Substitutions in an antibody Fv designed against a Pirellulaceae lipoyl-binding domain-containing protein

Target, possibly one domain of the full protein: MLREDLQPLILPELGLTDILVRTSLWLVPRGSFVREGDRVVEVLAGEVTFDVVSPASGVLCEQHTEEDDIVSEGQILGHIRVGA

Starting Fv: VH: EVQLVESGGGLVQPGGSLRLSCAASGFTIRYYYMNWVRQAPGKGLEWVGEIRYSPDEPTTHYAESVKGRFTISRDDSKNSLYLQMNSLKTEDTAVYYCARIDPYIIPPGYKYLYLGPWGQGTTVTVSS VL: DIVMTQTPLSLSVTPGQPASISCKSSQSVVSNIGKTYLNWVLQKPGQSPQRLIYEASNRASGVPDRFSGSGSGTDFTLKISRVEAEDVGVYYCMQLVDLTTFGQGTKLEIK

Modelled complex:
Amino acid sequence: MLREDLQPLILPELGLTDILVRTSLWLVPRGSFVREGDRVVEVLAGEVTFDVVSPASGVLCEQHTEEDDIVSEGQILGHIRVGA
Amino acid sequence: EVQLVESGGGLVQPGGSLRLSCAASGFTIRYYYMNWVRQAPGKGLEWVGEIRYSPDEPTTHYAESVKGRFTISRDDSKNSLYLQMNSLKTEDTAVYYCARIDPYIIPPGYKYLYLGPWGQGTTVTVSS
Amino acid sequence: DIVMTQTPLSLSVTPGQPASISCKSSQSVVSNIGKTYLNWVLQKPGQSPQRLIYEASNRASGVPDRFSGSGSGTDFTLKISRVEAEDVGVYYCMQLVDLTTFGQGTKLEIK
Repeated sequence: MLREDLQPLILPELGLTDILVRTSLWLVPRGSFVREGDRVVEVLAGEVTFDVVSPASGVLCEQHTEEDDIVSEGQILGHIRVGA
Repeated sequence: EVQLVESGGGLVQPGGSLRLSCAASGFTIRYYYMNWVRQAPGKGLEWVGEIRYSPDEPTTHYAESVKGRFTISRDDSKNSLYLQMNSLKTEDTAVYYCARIDPYIIPPGYKYLYLGPWGQGTTVTVSS
Repeated sequence: DIVMTQTPLSLSVTPGQPASISCKSSQSVVSNIGKTYLNWVLQKPGQSPQRLIYEASNRASGVPDRFSGSGSGTDFTLKISRVEAEDVGVYYCMQLVDLTTFGQGTKLEIK
């Protein structure tokens, strides 16, 4: 398996300081096919939501957070299997 | 705030064994591809091996020079990486670094596929 | 294994003059998604390696613009337009497309 066959879904920099970010809702169930750029998981920063998009086309094989889990910029939220 | 701290180095006789540790902070080691790299005194960098995240079982890969003698493992509960070194030879004398592969991702919020950050290293001396 | 070959292995440069380091790979370092996983790192005396160039030509954060990388496929070059005293150390190319392998290193000294 090449390193690229498994792509992490990472919470990007949001430009926010001192605001707790939580997983709000997984928009796609585990095991579903997603395209590059599809919205995959919604996070909540204060009263504002932000959608994390898939970095590649493939299967969302892992979701590492649940609703209300505190998450940080740079954290791996899940994984996309490419070429499976 | 991402840090890697190697430990467990020391003096050991040829044929001996030693286990190195690498404690990670600021990230979850389980989800990353973790590497060992070594540097013999006065010599260049040499890749030793890698443990890769997988949903099923992690996979490990080794340089030919250490295959069959060295084993990489990790303990997710301790957020730590290990290198078990058996049948040590004098040519295994080196500073051993652990390092993380940052995964490549597409904008916005880029990460780039490269080796780093690095720890400060731990020294292994194999000598009679 | 993909073998990385650097030339020269040692380089002595007068301050203010350019320097150029070649790195050749035994196989393509372009991944299945078309990315060139060729990096350059610098190890200054007494320090751990630090990143310098990623994806053949992009400077890592904090790297002065006098450093530039170029090349494609199997043939790569690191250039320093004007060498400064702080640039001394050993420069390694490395590939990340199939496992990881380093070049032999190029020691840069001030003449």

The starting Fv gripped R3 and E4 in the target's N-terminal loop through polar contacts and laid tyrosines against a patch formed by L6, H64, I76 and H79, while CDR-H3 touched P8 and P55. Numbering is sequential along each chain; binder residues are marked VH or VL, and unmarked residues belong to the target. All structures and binding outcomes here were computed, and none was measured.

Round 1 combined VH P55D in CDR-H2 with VH P108K in CDR-H3, and computed binding went down. VH P55 had rested against L6 and E62, whereas VH P108 had no persistent contact. Removing both prolines may have loosened the loops, but the variant could not be placed reliably. The starting design remained the running best.

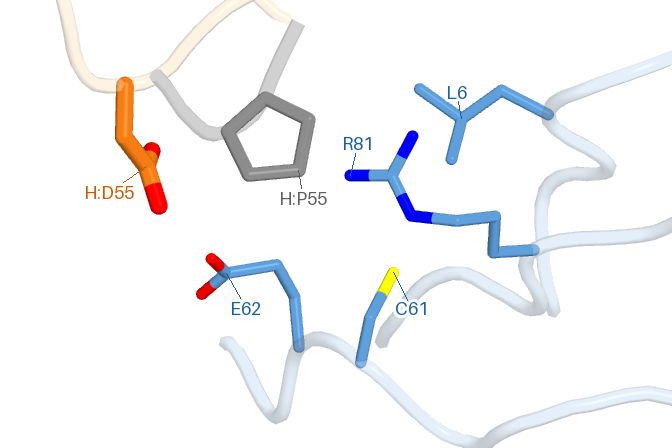
VH P55D, overlaid on the earlier design's pose, with the old side chain gray, the new one orange and target L6, C61, E62 and R81 blue. In every panel, a dashed line is a polar contact in that particular model; the text counts only contacts that most of the models share.

Round 2 introduced VH Y33D in CDR-H1 and VL L96Y in CDR-L3, and the modelled interface improved greatly. VH Y33 had packed against R3 and hydrogen-bonded to its backbone; the aspartate only grazed it. VL Y96 retained the leucine's backbone hydrogen bond to R3. The gains appeared in CDR-H3, where VH P107 met V53, VH Y112 met I10, and VH K111 formed a backbone-to-backbone hydrogen bond with E13. The benefit was therefore probably indirect, and could not be assigned to either substitution. Both were carried forward.

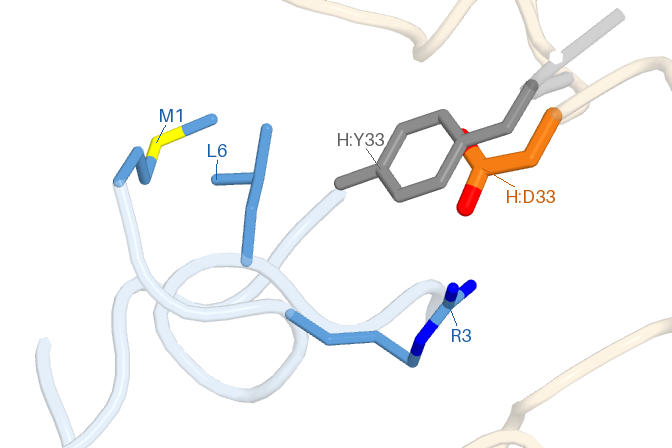
VH Y33D with target M1, R3 and L6.

With VL I33L in CDR-L1 and VL T100P in CDR-L3, the round 3 variant was predicted to bind more tightly. Leucine lay against E4 and V82 as isoleucine had, and proline, like threonine, hardly reached R3. VL Y37 regained a hydrogen bond to E4 seen in the starting design, perhaps through a small loop adjustment. This variant became the running best.

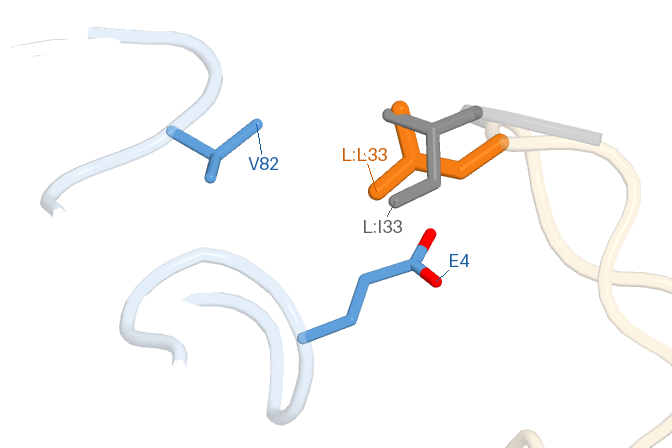
VL I33L with target E4 and V82.

Round 4 made VH Y112L and VH L113Y in CDR-H3, and computed binding fell sharply. VH Y112 had covered I10 and P12, but leucine there merely brushed E13. VH Y113 kept the packing on E13 and added a hydrogen bond from its own backbone, which apparently could not compensate for uncovering the nonpolar patch. Neither substitution was kept.

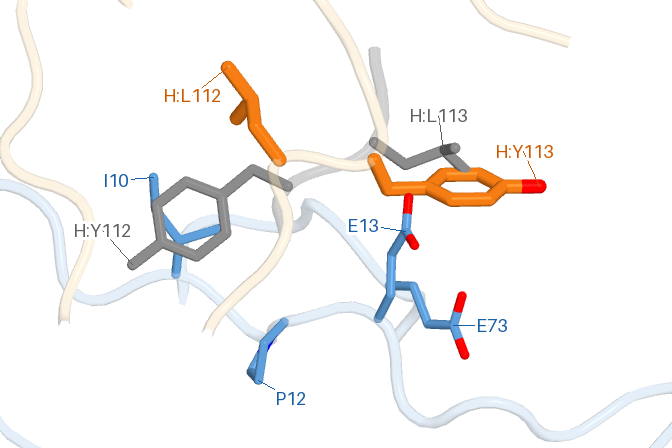
VH Y112L and VH L113Y with target I10, P12, E13 and E73.

Round 5 paired VH L113Y with VL D98E in CDR-L3, giving a variant expected to be a weaker binder. The tyrosine again made its backbone hydrogen bond to E13, and VL E98 formed one to R3, which the aspartate had scarcely contacted. These gains did not explain the decline, and the pair was dropped.

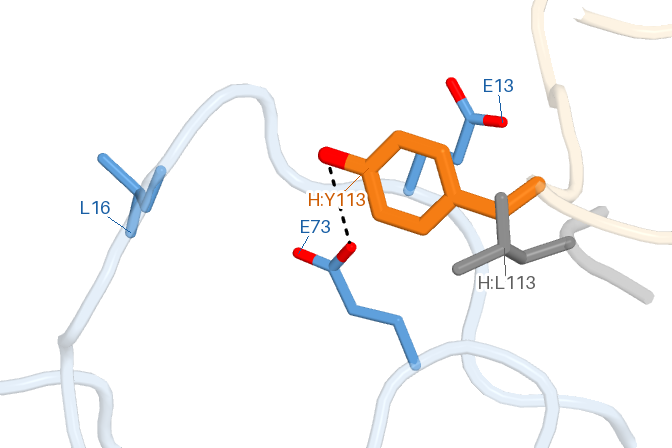
VH L113Y with target E13, L16 and E73.

In round 6, VH P103L in CDR-H3 and VL S31R in CDR-L1 made the modelled interface deteriorate markedly. The proline had leaned on R3, whereas leucine contacted M1 and L2. The serine's hydrogen bond to E4 disappeared, and arginine found no lasting partner despite its complementary charge. The Fv shifted, gaining contacts with G74 but losing the VH E50 salt bridge to R3 and the hold of VH I105 on Q7. The larger side chains may not have fitted the earlier arrangement, and both were discarded.

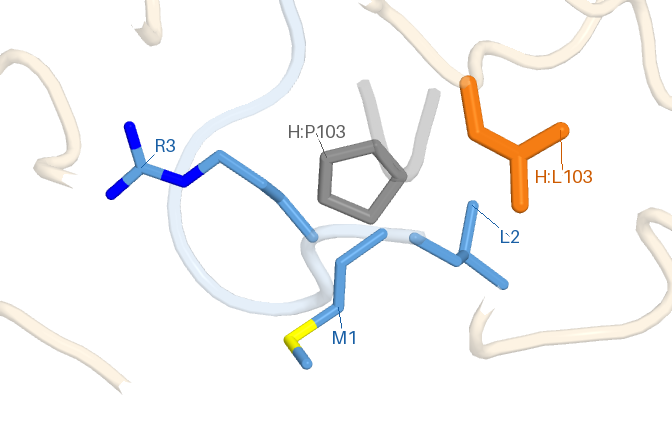
VH P103L with target M1, L2 and R3.

Round 7 tested VH Y53W in CDR-H2 with VH Y110S in CDR-H3, and the Fv was predicted to bind far more weakly. Tryptophan preserved packing against L6 and H79 and extended it to E62 and H64. Serine, however, gave up the tyrosine's contacts with P12, F50 and V53, including a hydrogen bond to the V53 backbone. That loss was the likelier cause. The running best was unchanged.

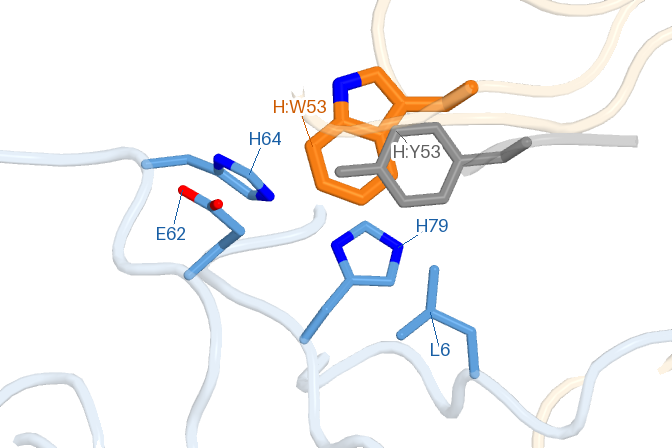
VH Y53W with target L6, E62, H64 and H79.

Round 8 restored two starting residues through VH D33Y and VL P100T, and computed binding went down steeply. Neither outgoing residue had more than a glancing contact with R3, yet the variant had no dependable pose. This suggested that one or both supported the binding geometry indirectly. The aspartate and proline stayed.

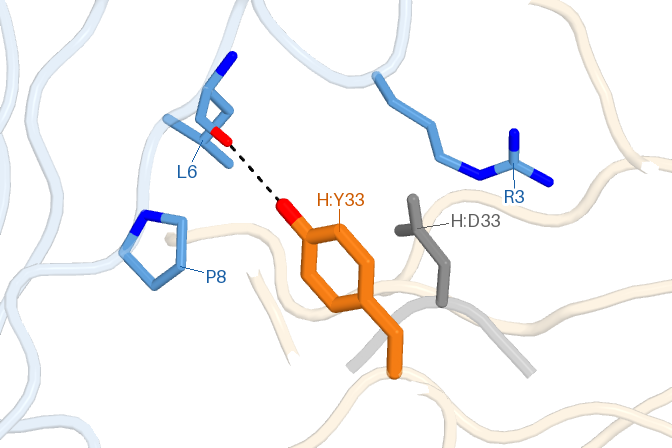
VH D33Y with target R3, L6 and P8.

Round 9 brought VH Y32F in CDR-H1 and VH Y104V in CDR-H3, and a much weaker binder was expected. VH Y32 had packed against I76, and VH Y104 against P8 and I10. Valine may have been too short to span the latter pair, although the pose was too uncertain to show this. The variant was set aside.

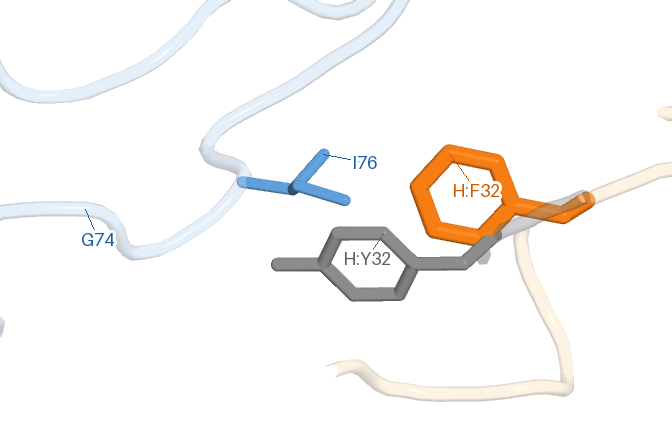
VH Y32F with target G74 and I76.

After VL K35R in CDR-L1 and VL Y96L in round 10, the modelled interface deteriorated substantially. Arginine skimmed E4, where lysine had made no consistent contact, and leucine lost the backbone hydrogen bond to R3. The Fv moved, and VH Y104 left P8 and I10. Because leucine had made that same bond in the starting design, any advantage of tyrosine probably depended on its surroundings. Neither change was retained.

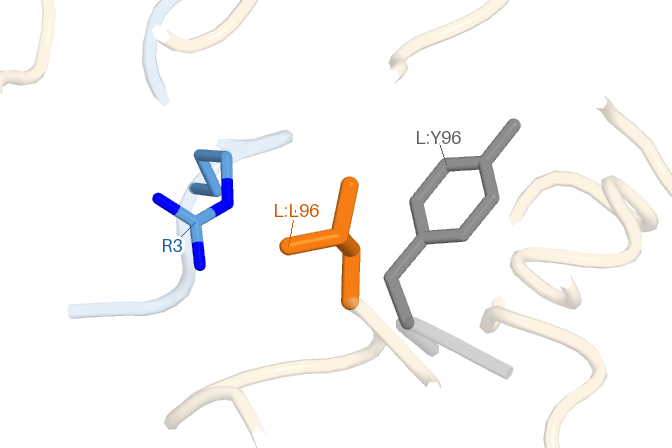
VL Y96L with target R3.

Round 11 joined VH P55Y to VH I105T in CDR-H3, and predicted binding became much weaker. Tyrosine kept the proline's contact with E62 but not with L6. Threonine preserved the backbone hydrogen bond to Q7 and the contact with target P55, but no longer packed against Q7. Reduced packing at either site could have contributed, and the running best stood.

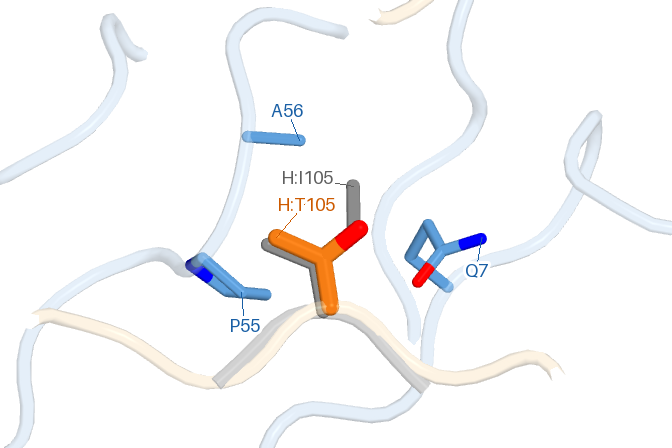
VH I105T with target Q7, P55 and A56.

Round 12 substituted VH Y104R and VL Y96N, and computed binding dropped heavily. Arginine abandoned P8 and I10, consistent with a charged group suiting that nonpolar surface poorly, while asparagine lost the backbone bond to R3. VH P103 also left R3, VH I105 lost its bond to Q7, and VH Y110 left F50. Both tyrosines were kept.

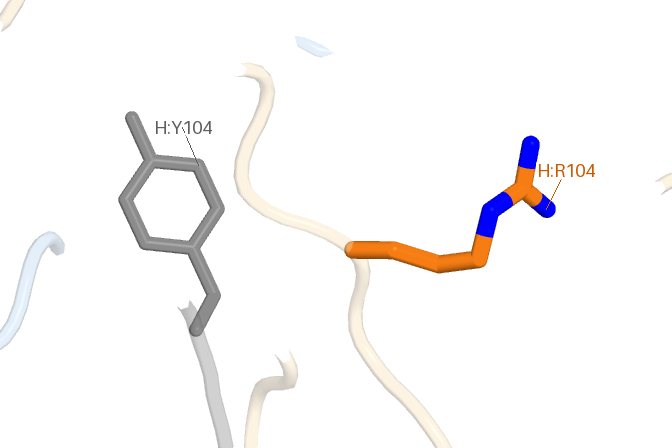
VH Y104R, with the old binder overlaid on the new pose and no target residue near enough to draw.

In round 13, VH P55D accompanied VH Y112A, and the variant was expected to be a far weaker binder. Aspartate traded the L6 contact for a salt bridge with R81, close to the like-charged E62. Alanine left I10 and P12, and the neighboring VH K111 lost its backbone bond with E13. As in round 4, removal of the aromatic ring was a plausible cause. The pair was not adopted.

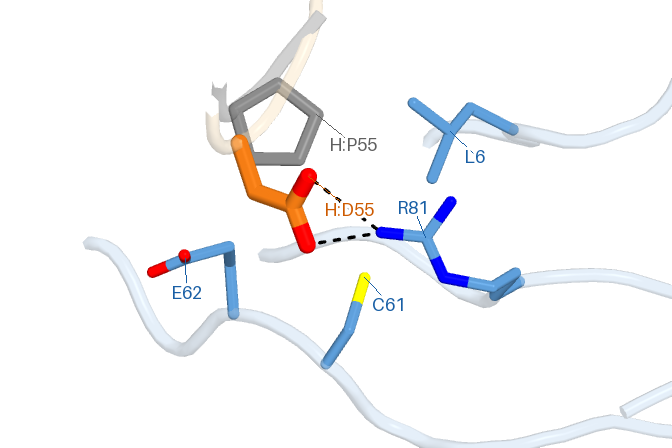
VH P55D with target L6, C61, E62 and R81.

Round 14 applied VH Y31D in CDR-H1 and VH Y110F, and the modelled interface worsened greatly. Aspartate hydrogen-bonded to H64 but lost the tyrosine's packing against I76. Phenylalanine still touched P12 and V53, but lost F50 and, lacking a hydroxyl, the bond to the V53 backbone. Nearby, VH I105 and VH Y112 also lost some packing. Either substitution might have been responsible, and neither was kept.

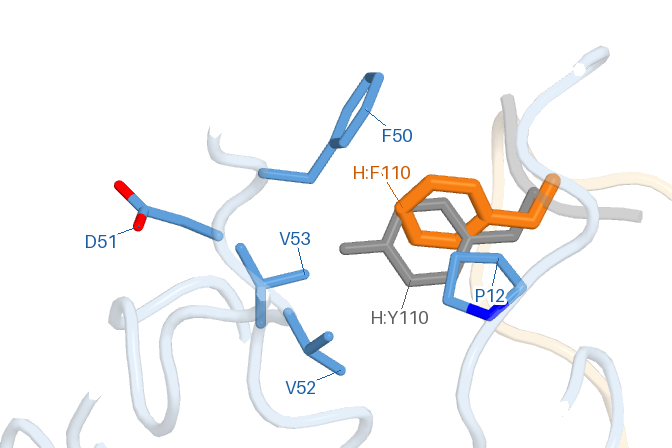
VH Y110F with target P12, F50, D51, V52 and V53.

Round 15 combined VH P55D with VL Y37W in CDR-L1, and computed binding went up. Aspartate again exchanged L6 packing for the R81 salt bridge beside E62. Tryptophan, also an aromatic hydrogen-bond donor, maintained both the packing and the bond to E4. The salt bridge or the larger ring may have helped, but VH P55D had also appeared in two variants with weaker predicted binding and was never tested alone. Both substitutions were accepted.

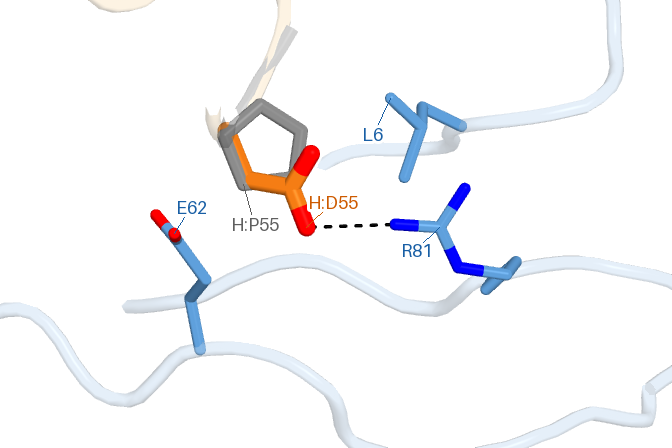
VH P55D with target L6, E62 and R81.

The round 15 design was the best overall, with a confidently modelled interface and much tighter predicted binding than the start. It carried VH Y33D, VH P55D, VL I33L, VL Y37W, VL L96Y and VL T100P.

Final Fv: VH: EVQLVESGGGLVQPGGSLRLSCAASGFTIRYYDMNWVRQAPGKGLEWVGEIRYSDDEPTTHYAESVKGRFTISRDDSKNSLYLQMNSLKTEDTAVYYCARIDPYIIPPGYKYLYLGPWGQGTTVTVSS VL: DIVMTQTPLSLSVTPGQPASISCKSSQSVVSNLGKTWLNWVLQKPGQSPQRLIYEASNRASGVPDRFSGSGSGTDFTLKISRVEAEDVGVYYCMQYVDLPTFGQGTKLEIK

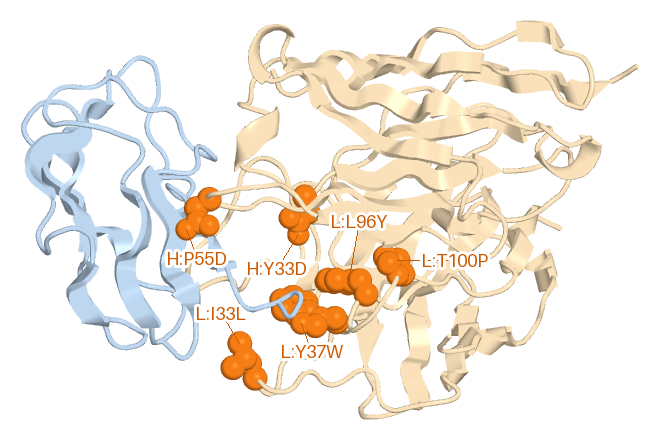
The final complex, with the target pale blue, the binder pale orange and side chains that differ from the start as orange spheres.

Although paired substitutions left individual effects uncertain, the predictions favored an aromatic CDR-H3 over the target's nonpolar surface: VH Y104 on P8 and I10, VH Y112 on I10 and P12, and VH Y110 on P12, F50 and V53, with its hydroxyl available to the target backbone. VH P103 and VH I105 added nonpolar packing and backbone bonds to Q7, while VH Y31, VH Y32 and VH Y53 covered the patch around I76 and H79. The charged residues were best met by acidic or hydrogen-bonding partners: VH E50 and the VL Y96 backbone for R3, VL S31 and VL W37 for E4, and VH D55 for R81. The predictions disfavored variants that replaced the contacting CDR-H3 tyrosines or VL Y96, enlarged VH P103 and VL S31 together, or jointly reverted VH D33 and VL P100.